How can a small protein grip a surface that mixes oily side chains with charges and exposed backbone? This site on an HNH domain-containing protein posed that problem. Its helices presented leucine, valine and proline, while a neighboring strand and loop carried polar groups that are costly to bury without a partner.

Target sequence: MTPGLLRCMYCGDNLGTDIDHFEPIARAPLRTFDWHNHLLACAYCNSNQKRDRFPTDPASGTPLLIDPATEDPADHLLLYLESGAYQGLTAKGHATIDVFALNSRAELVRGRRLAFTVVKALLRDWHTRTTAGDHATAAEIADALDLLWQADVVRAVYRLTDNRPLAEVVLGPEAFTALTALT

Starting binder, a 71-residue minibinder: MAHLSPENRARAIRLIEALVADKGGQPVTLAEIRAQDEDAKPYFGDPDALGNLTDDDWAELAREVQRRLAQ

Co-folded model of the target and the binder:
């Protein structure tokens, strides 16, 4: 969960308005002033979903929530771009999806789907503009992709280049061609 | 394959074409097609976006790809 500018570090969609303690004060009072235990979060993720929930592996005692400040979400989550659904890859991924309701909060799923639609449209238009020799507009489109509010969706699209047949099926041929040229 | 939308048919053909290209033009097996279809299904907003294609449907589409490559 790698947010765009001023976005919630847990869901990536809503503006971050709160400072959250990743490990709750009740569980780790010595971390009250630890800067790395302070995360930008929206009120919904912080106040409604997470609160003091901090699941741990019963065998090892290690945290089961992805720490967005120190961990790569792609190690624990796979984003299925057109459906907008996350798949947990690890116990940590599964627990994070559950605690933050990343698949059951319809507005988040819809937001990821919309962002993917926008990314596909921008990639297709980049292909059209480059083919027509309109490199000024193509550069503006590349800038728009770099600044998109759903940074995790954009990163998931770029990861599709690791599986070329899948990327072409998911994106379609024009968007796939644009993606390979931009990466 | 009477119920497969033109868009979904085109997606299925692209899946086979992309696999053939990834193998350097070599023919792909039904097992390889099925594996890629399983990997692709969750990415679509409809989990059955490529339809409920049977082995016979996939074999027919693979023959169509071969016809296109022969032209």
């Amino acid at each position: 969960m790698t947010p765009g500018l001023l976005r919630c570090m847990y869901c990536g969609d809503n503006l971050g308005t709160d400072i959250d303690h990743f490990e709750p004060i009740a569980r780790a009072p010595l971390r009250t002033f630890d800067w790395h235990n302070h995360l930008l979060a929206c009120a919904y993720c912080n106040s409604n979903q997470k609160r003091d929930r901090f699941p741990t592996d019963p065998a090892s005692g290690t945290p089961l929530l992805i720490d967005p400040a120190t961990e790569d979400p792609a190690d624990h989550l796979l984003l299925y771009l057109e459906s907008g659904a996350y798949q947990g890859l690890t116990a940590k991924g599964h627990a994070t999806i559950d605690v933050f309701a990343l698949n059951s909060r319809a507005e988040l799923v819809r937001g990821r789907r919309l962002a993917f639609t926008v990314v596909k449209a921008l990639l297709r238009d980049w292909h059209t503009r480059t083919t027509a020799g309109d490199h000024a507009t193509a550069a503006e489109i590349a800038d728009a992709l770099d600044l998109l509010w759903q940074a995790d969706v954009v990163r998931a699209v770029y990861r599709l280049t690791d599986n070329r047949p899948l990327a072409e099926v998911v994106l379609g041929p024009e968007a796939f061609t644009a993606l390979t040229a931009l990466t | 394959m009477a119920h497969l939308s033109p868009e979904n048919r085109a997606r299925a053909i692209r899946l086979i074409e992309a696999l053939v290209a990834d193998k350097g033009g070599q023919p792909v097996t039904l097992a390889e097609i099925r594996a890629q279809d399983e990997d692709a299904k969750p990415y679509f907003g409809d989990p059955d976006a490529l339809g409920n294609l049977t082995d016979d449907d996939w074999a027919e589409l693979a023959r169509e790809v071969q016809r296109r490559l022969a032209q």

Initially, the binder's first helix lay against target P165 and V169, with binder R11 forming a salt bridge to target E82. Binder P42, Y43 and F44, around the end of helix 2, spanned the target's strand and helices. Every structure here, like every gain or loss in binding, is a computational estimate rather than a measurement.

## Candidate 1: A2E, D39A

The binder bearing A2E and D39A was predicted to engage the target less tightly than the baseline, the starting design. Binder A2 had no stable contact and D39 only grazed target L166. With no reliable new pose, the contacts left the decline unexplained.

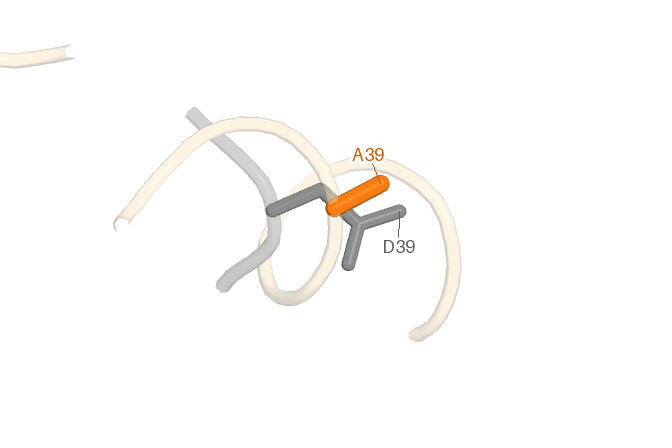
D39A, with no target residue near enough to draw; close-ups show old side chains in gray, new ones in orange and target residues in blue. The close-ups each come from a single predicted structure, whose polar contacts are dashed; only those that persist from model to model count as bonds in the text.

## Candidate 2: Q36Y

With Q36Y, the modelled complex seemed more loosely bound. Q36, on binder helix 2, had rested against target P165. The tyrosine could not be placed with confidence, but its rigid ring may have been too bulky there.

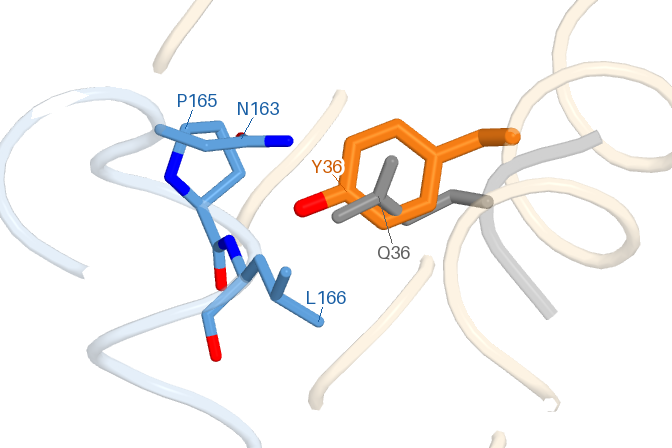
Q36Y beside target N163, P165 and L166.

## Candidate 3: L19V, A40N

The computed effect of L19V and A40N was unfavorable for binding. Binder L19 had touched target P165, and A40 had skimmed target L166. The new pose was uncertain; valine may have fallen short, or asparagine may have suited its oily neighbor poorly.

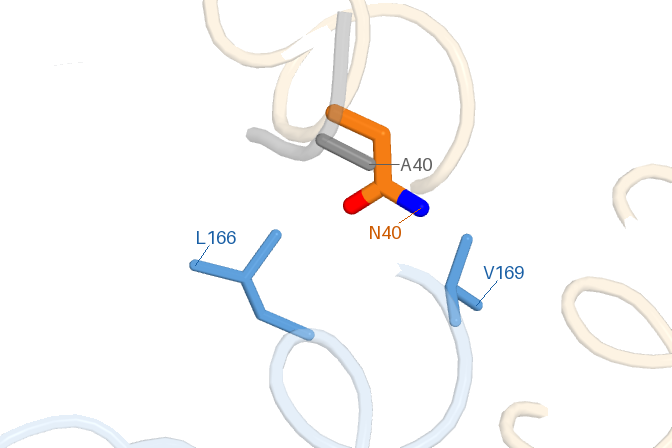
A40N near target L166 and V169.

## Candidate 4: L15W, Y43V, F44N, G45S

Once L15W, Y43V, F44N and G45S were in the sequence, predicted affinity was far lower. Binder Y43 had nestled among target Y80, L81, L160, L166 and V170, while L15 and F44 covered target V169. No dependable pose emerged. Losing both aromatic rings plausibly hurt, though the four effects could not be separated.

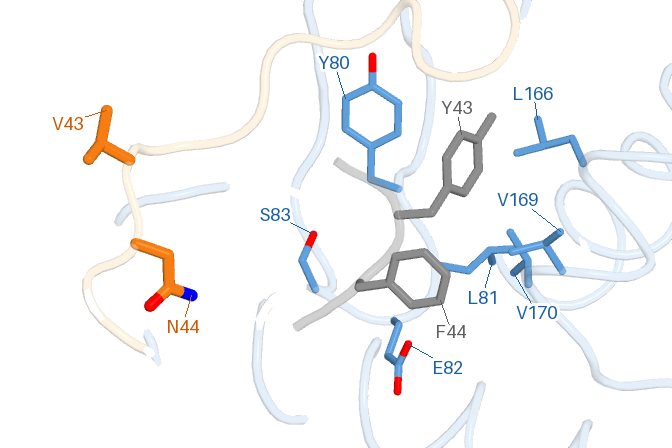
Y43V and F44N laid onto the earlier pose, with target residues including L81, L166, V169 and V170.

## Candidate 5: L15A, Q36N, Y43L, F44Y

The binder carrying L15A, Q36N, Y43L and F44Y was expected to hold the target far less tightly than the baseline. Its placement was unresolved. Three contacting side chains shrank and the fourth gained a hydroxyl, which may have spoiled the fit along target P165, V169 and V170.

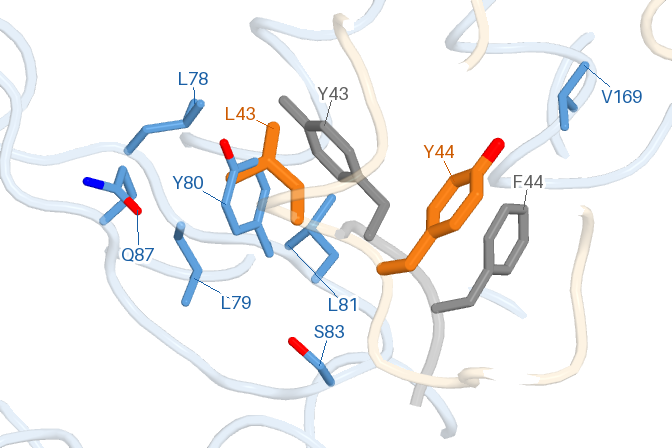
Y43L and F44Y overlaid on the earlier pose, near target Y80, L81, S83 and V169.

## Candidate 6: L15Y, A18G, A40E, F44L

With L15Y, A18G, A40E and F44L, the computed complex seemed much looser, and its geometry was uncertain. Glycine may have destabilized binder helix 1 where A18 had met target P165 and E168. A charge beside target L166, or reshaped packing over target V169, could also have contributed.

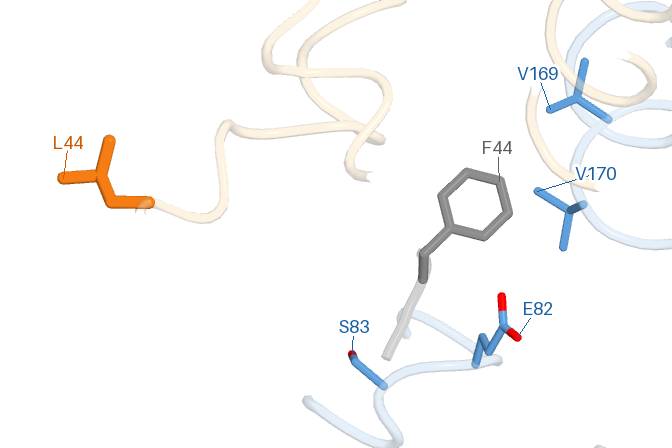
F44L superimposed on the earlier pose, with target E82, S83, V169 and V170.

## Candidate 7: R11K, D46I, L53P, A59L

Together, R11K, D46I, L53P and A59L were predicted to be unfavorable for binding. Of the replaced residues, only R11 had a steady partner, target E82. Lysine keeps the charge but lacks arginine's forked hydrogen-bonding group. Without a trustworthy pose, a weaker salt bridge could not be distinguished from a disturbed binder fold.

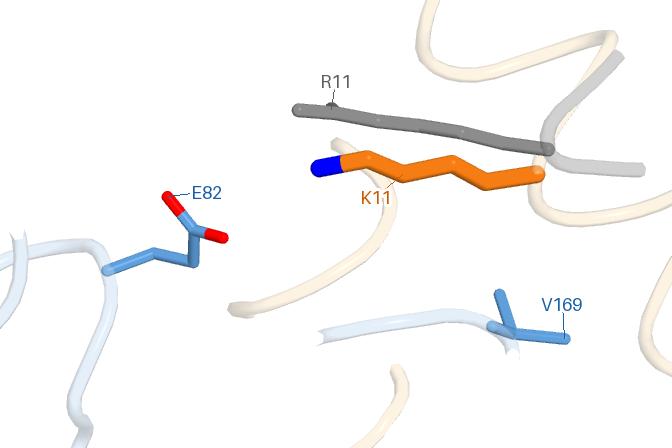
R11K with target E82 and V169.

## Candidate 8: D22E, D37L, D46V, L61A

After D22E, D37L, D46V and L61A went in, expected affinity was lower, so the starting design remained the baseline. Only D22 had leaned on the target, at P165. The new arrangement was unclear, though trimming L61 in helix 3 might have loosened the binder's own packing.

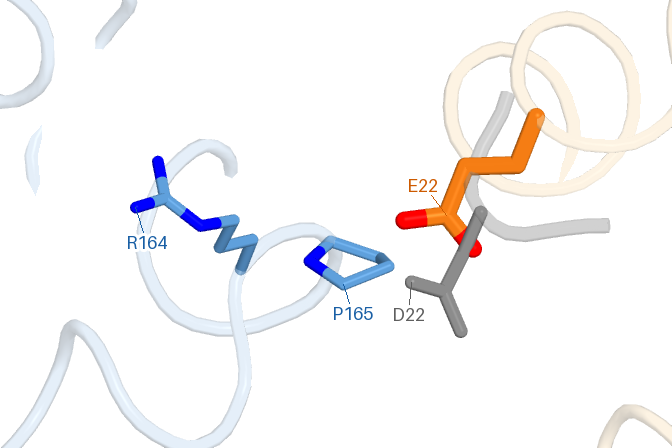
D22E next to target R164 and P165.

## Candidate 9: L19M, A35Q

The binder bearing L19M and A35Q was predicted to engage the target more tightly and became the baseline. M19 kept the contact with target P165, and position 35 still had no steady partner.

Elsewhere, binder Q36 gained a hydrogen bond to target N163, P42 reached target L78, and F44 reached target L166. Target E82 lost its backbone hydrogen bond with Y43 and its contact with F44. Flexible methionine may have let the interface resettle, but neither substitution was tested alone.

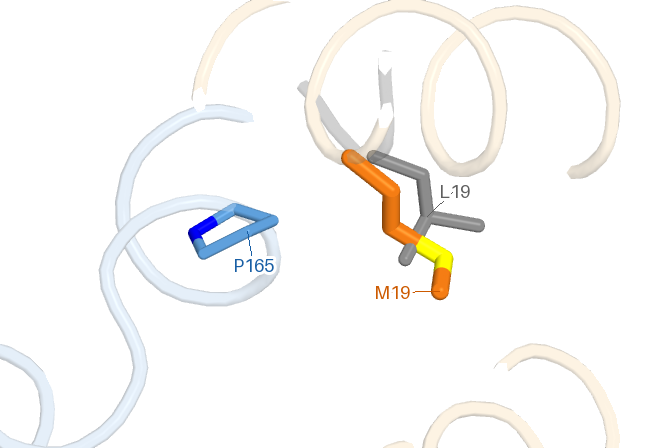
L19M against target P165.

## Candidate 10: D46G

With D46G, the modelled complex seemed more tightly bound, and the substitution was carried forward. The aspartate had no lasting contact, whereas glycine brushed target Y80. Binder R14 now met target V169, and Y43 formed a hydrogen bond to the backbone of target A156. Glycine permits unusual backbone angles, so this loop may have relaxed and seated the nearby tyrosine better.

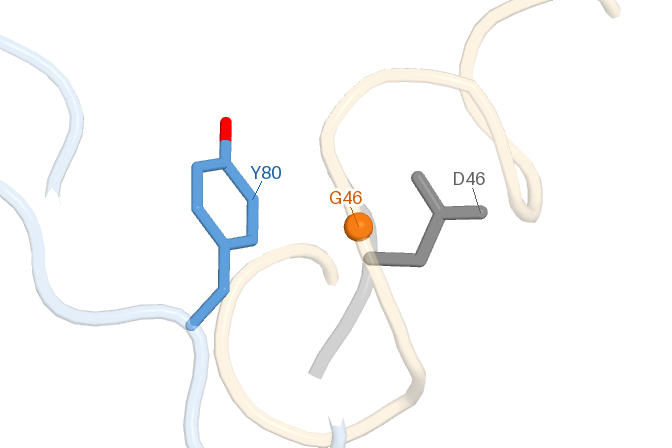
D46G near target Y80, with the old binder laid onto the new pose.

## Candidate 11: D39N, G46K

The pairing of D39N and G46K was computed to be unfavorable for binding. Binder N39 skimmed target N163 and L166 just as aspartate had. K46 lost the light touch on target Y80, and R14 left target V169, consistent with undoing glycine's benefit.

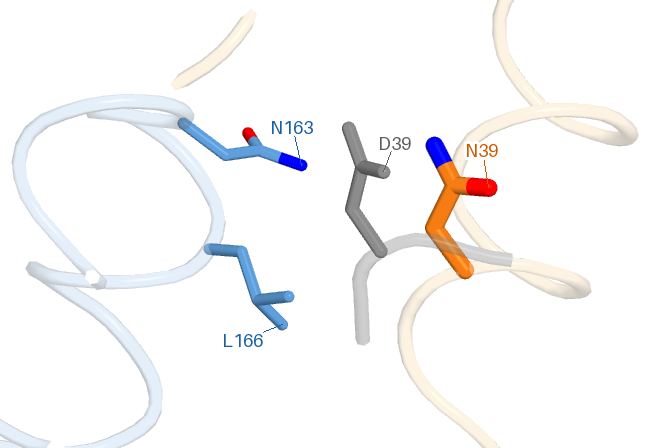
D39N beside target N163 and L166.

## Candidate 12: D39I, F44Y

Once D39I and F44Y were present, predicted affinity was much lower. Binder position 39 stayed marginal. Y44 retained target L166 and V169 but lost V170, and binder L15 slipped off target L166. A hydroxyl is hard to accommodate among hydrocarbons and may have shifted the ring, although D39I could share the blame.

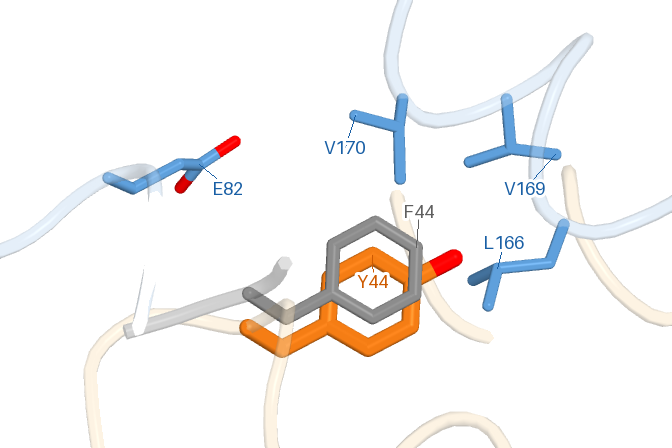
F44Y among target E82, L166, V169 and V170.

## Candidate 13: K41W

The binder carrying K41W was expected to grip less tightly than the baseline. Both lysine and tryptophan only grazed target Y80 from helix 2, so the large ring added no packing. The contacts did not explain the decline.

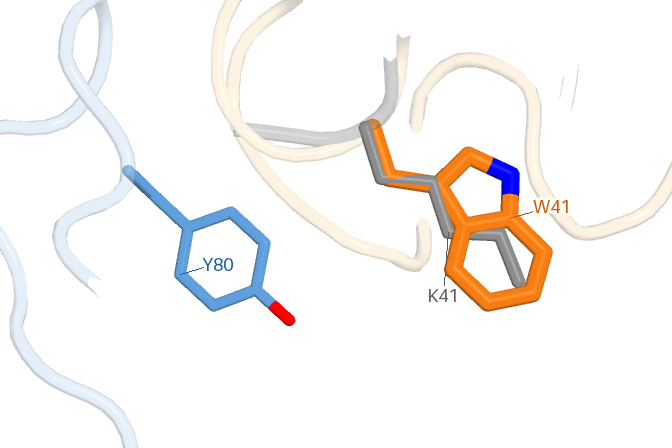
K41W near target Y80.

## Candidate 14: R14A, M19Q, V28P, L50F

With R14A, M19Q, V28P and L50F, the predicted complex seemed tighter, and all four entered the baseline. On binder helix 1, A14 still met target V169 and Q19 still met target P165, while loop positions 28 and 50 remained without steady partners. These unchanged contacts offered no explanation, though proline or phenylalanine might have steadied the binder's fold.

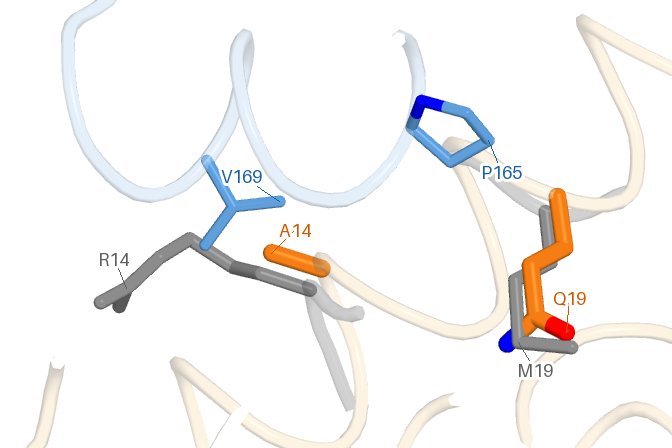
R14A and M19Q with target P165 and V169.

## Candidate 15: D39L, P42A, Y43P, L53F

The modelled effect of D39L, P42A, Y43P and L53F was strongly unfavorable for binding. Binder A42 preserved the contact with target L78 and the backbone hydrogen bond with L81, while positions 39 and 53 stayed peripheral. P43, however, lost target L81 and A156, including the hydrogen bond to A156, and binder A40 left target L166. That made Y43P the likeliest cause, without isolating it.

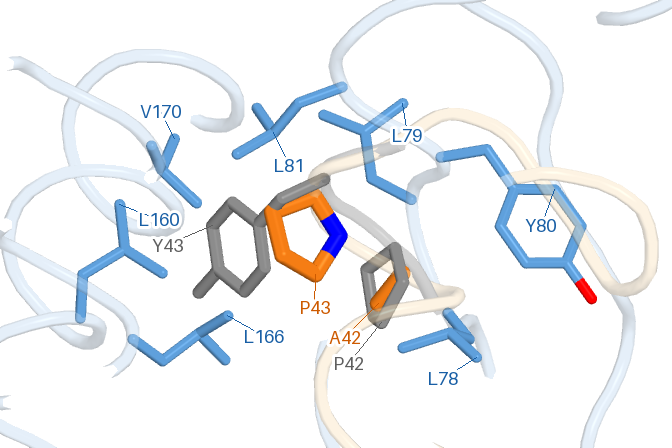
Y43P and P42A with target residues including L78, L81, L160, L166 and V170.

## Candidate 16: D39W, Y43M

After D39W and Y43M were introduced, computed affinity was far lower, and no convincing pose emerged. Methionine is hydrophobic but could reproduce neither the flat ring of binder Y43 nor its hydrogen bond to target A156. Tryptophan may also have crowded target N163 and L166.

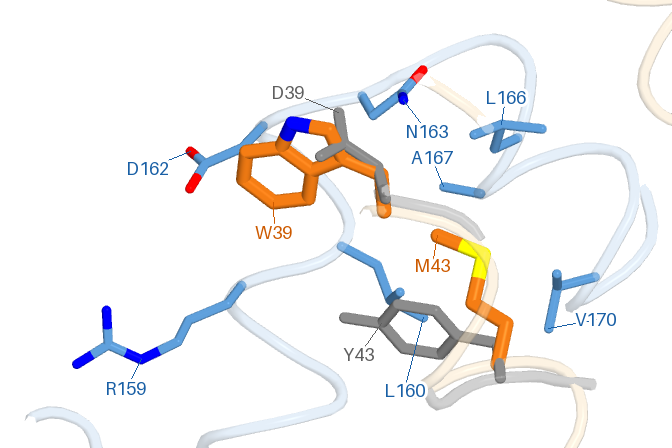
Y43M and D39W with target residues including L160, N163, L166 and V170.

## Candidate 17: G46I, P47I

The binder bearing G46I and P47I was predicted to engage far less tightly than the baseline. Position 46 still brushed target Y80, but I47 lost proline's packing against that ring. Two branched side chains probably could not follow the turn made by glycine and proline.

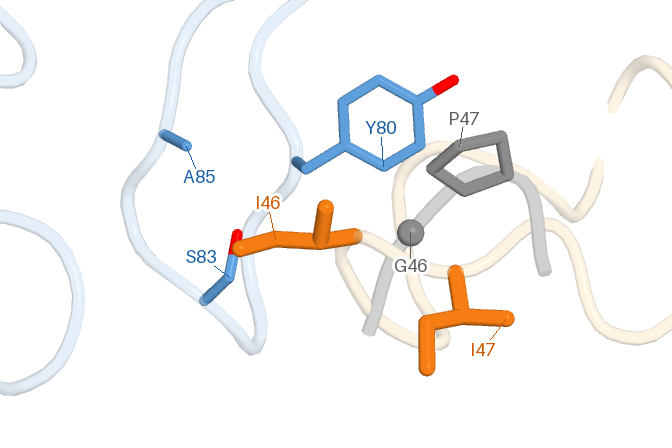
G46I and P47I near target Y80, S83 and A85.

## What this target wants

The best design was candidate 14, predicted to bind far better than the start and with a confidently modelled interface. It carried R14A, M19Q (originally L19), V28P, A35Q, D46G and L50F.

Final sequence: MAHLSPENRARAIALIEAQVADKGGQPPTLAEIRQQDEDAKPYFGGPDAFGNLTDDDWAELAREVQRRLAQ

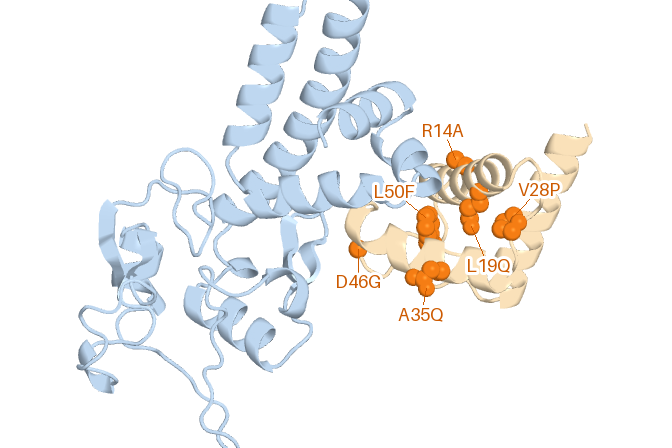
The final complex, with the target pale blue, the binder pale orange and side chains that differ from the start as orange spheres.

The predictions favored an aromatic pair at the binder's center: Y43 among target L81, L160, L166 and V170, hydrogen-bonded to the A156 backbone, and nonpolar F44 over target L166, V169 and V170. Beside them, binder P42 and G45 made backbone hydrogen bonds to target L81 and E82, and a flexible G46 led into P47 against target Y80.

Around that center, the favored binder placed compact nonpolar A14, L15, A18 and A40 against the target helix, with Q36 bonding to target N163 and R11 pairing with target E82. Position 19 accepted a long, flexible methionine or glutamine against target P165.

The predictions argued against tyrosine at binder position 36 and tryptophan at 41. They also disfavored every candidate that replaced Y43, F44, D39 or the G46–P47 pair, although those substitutions always came with others.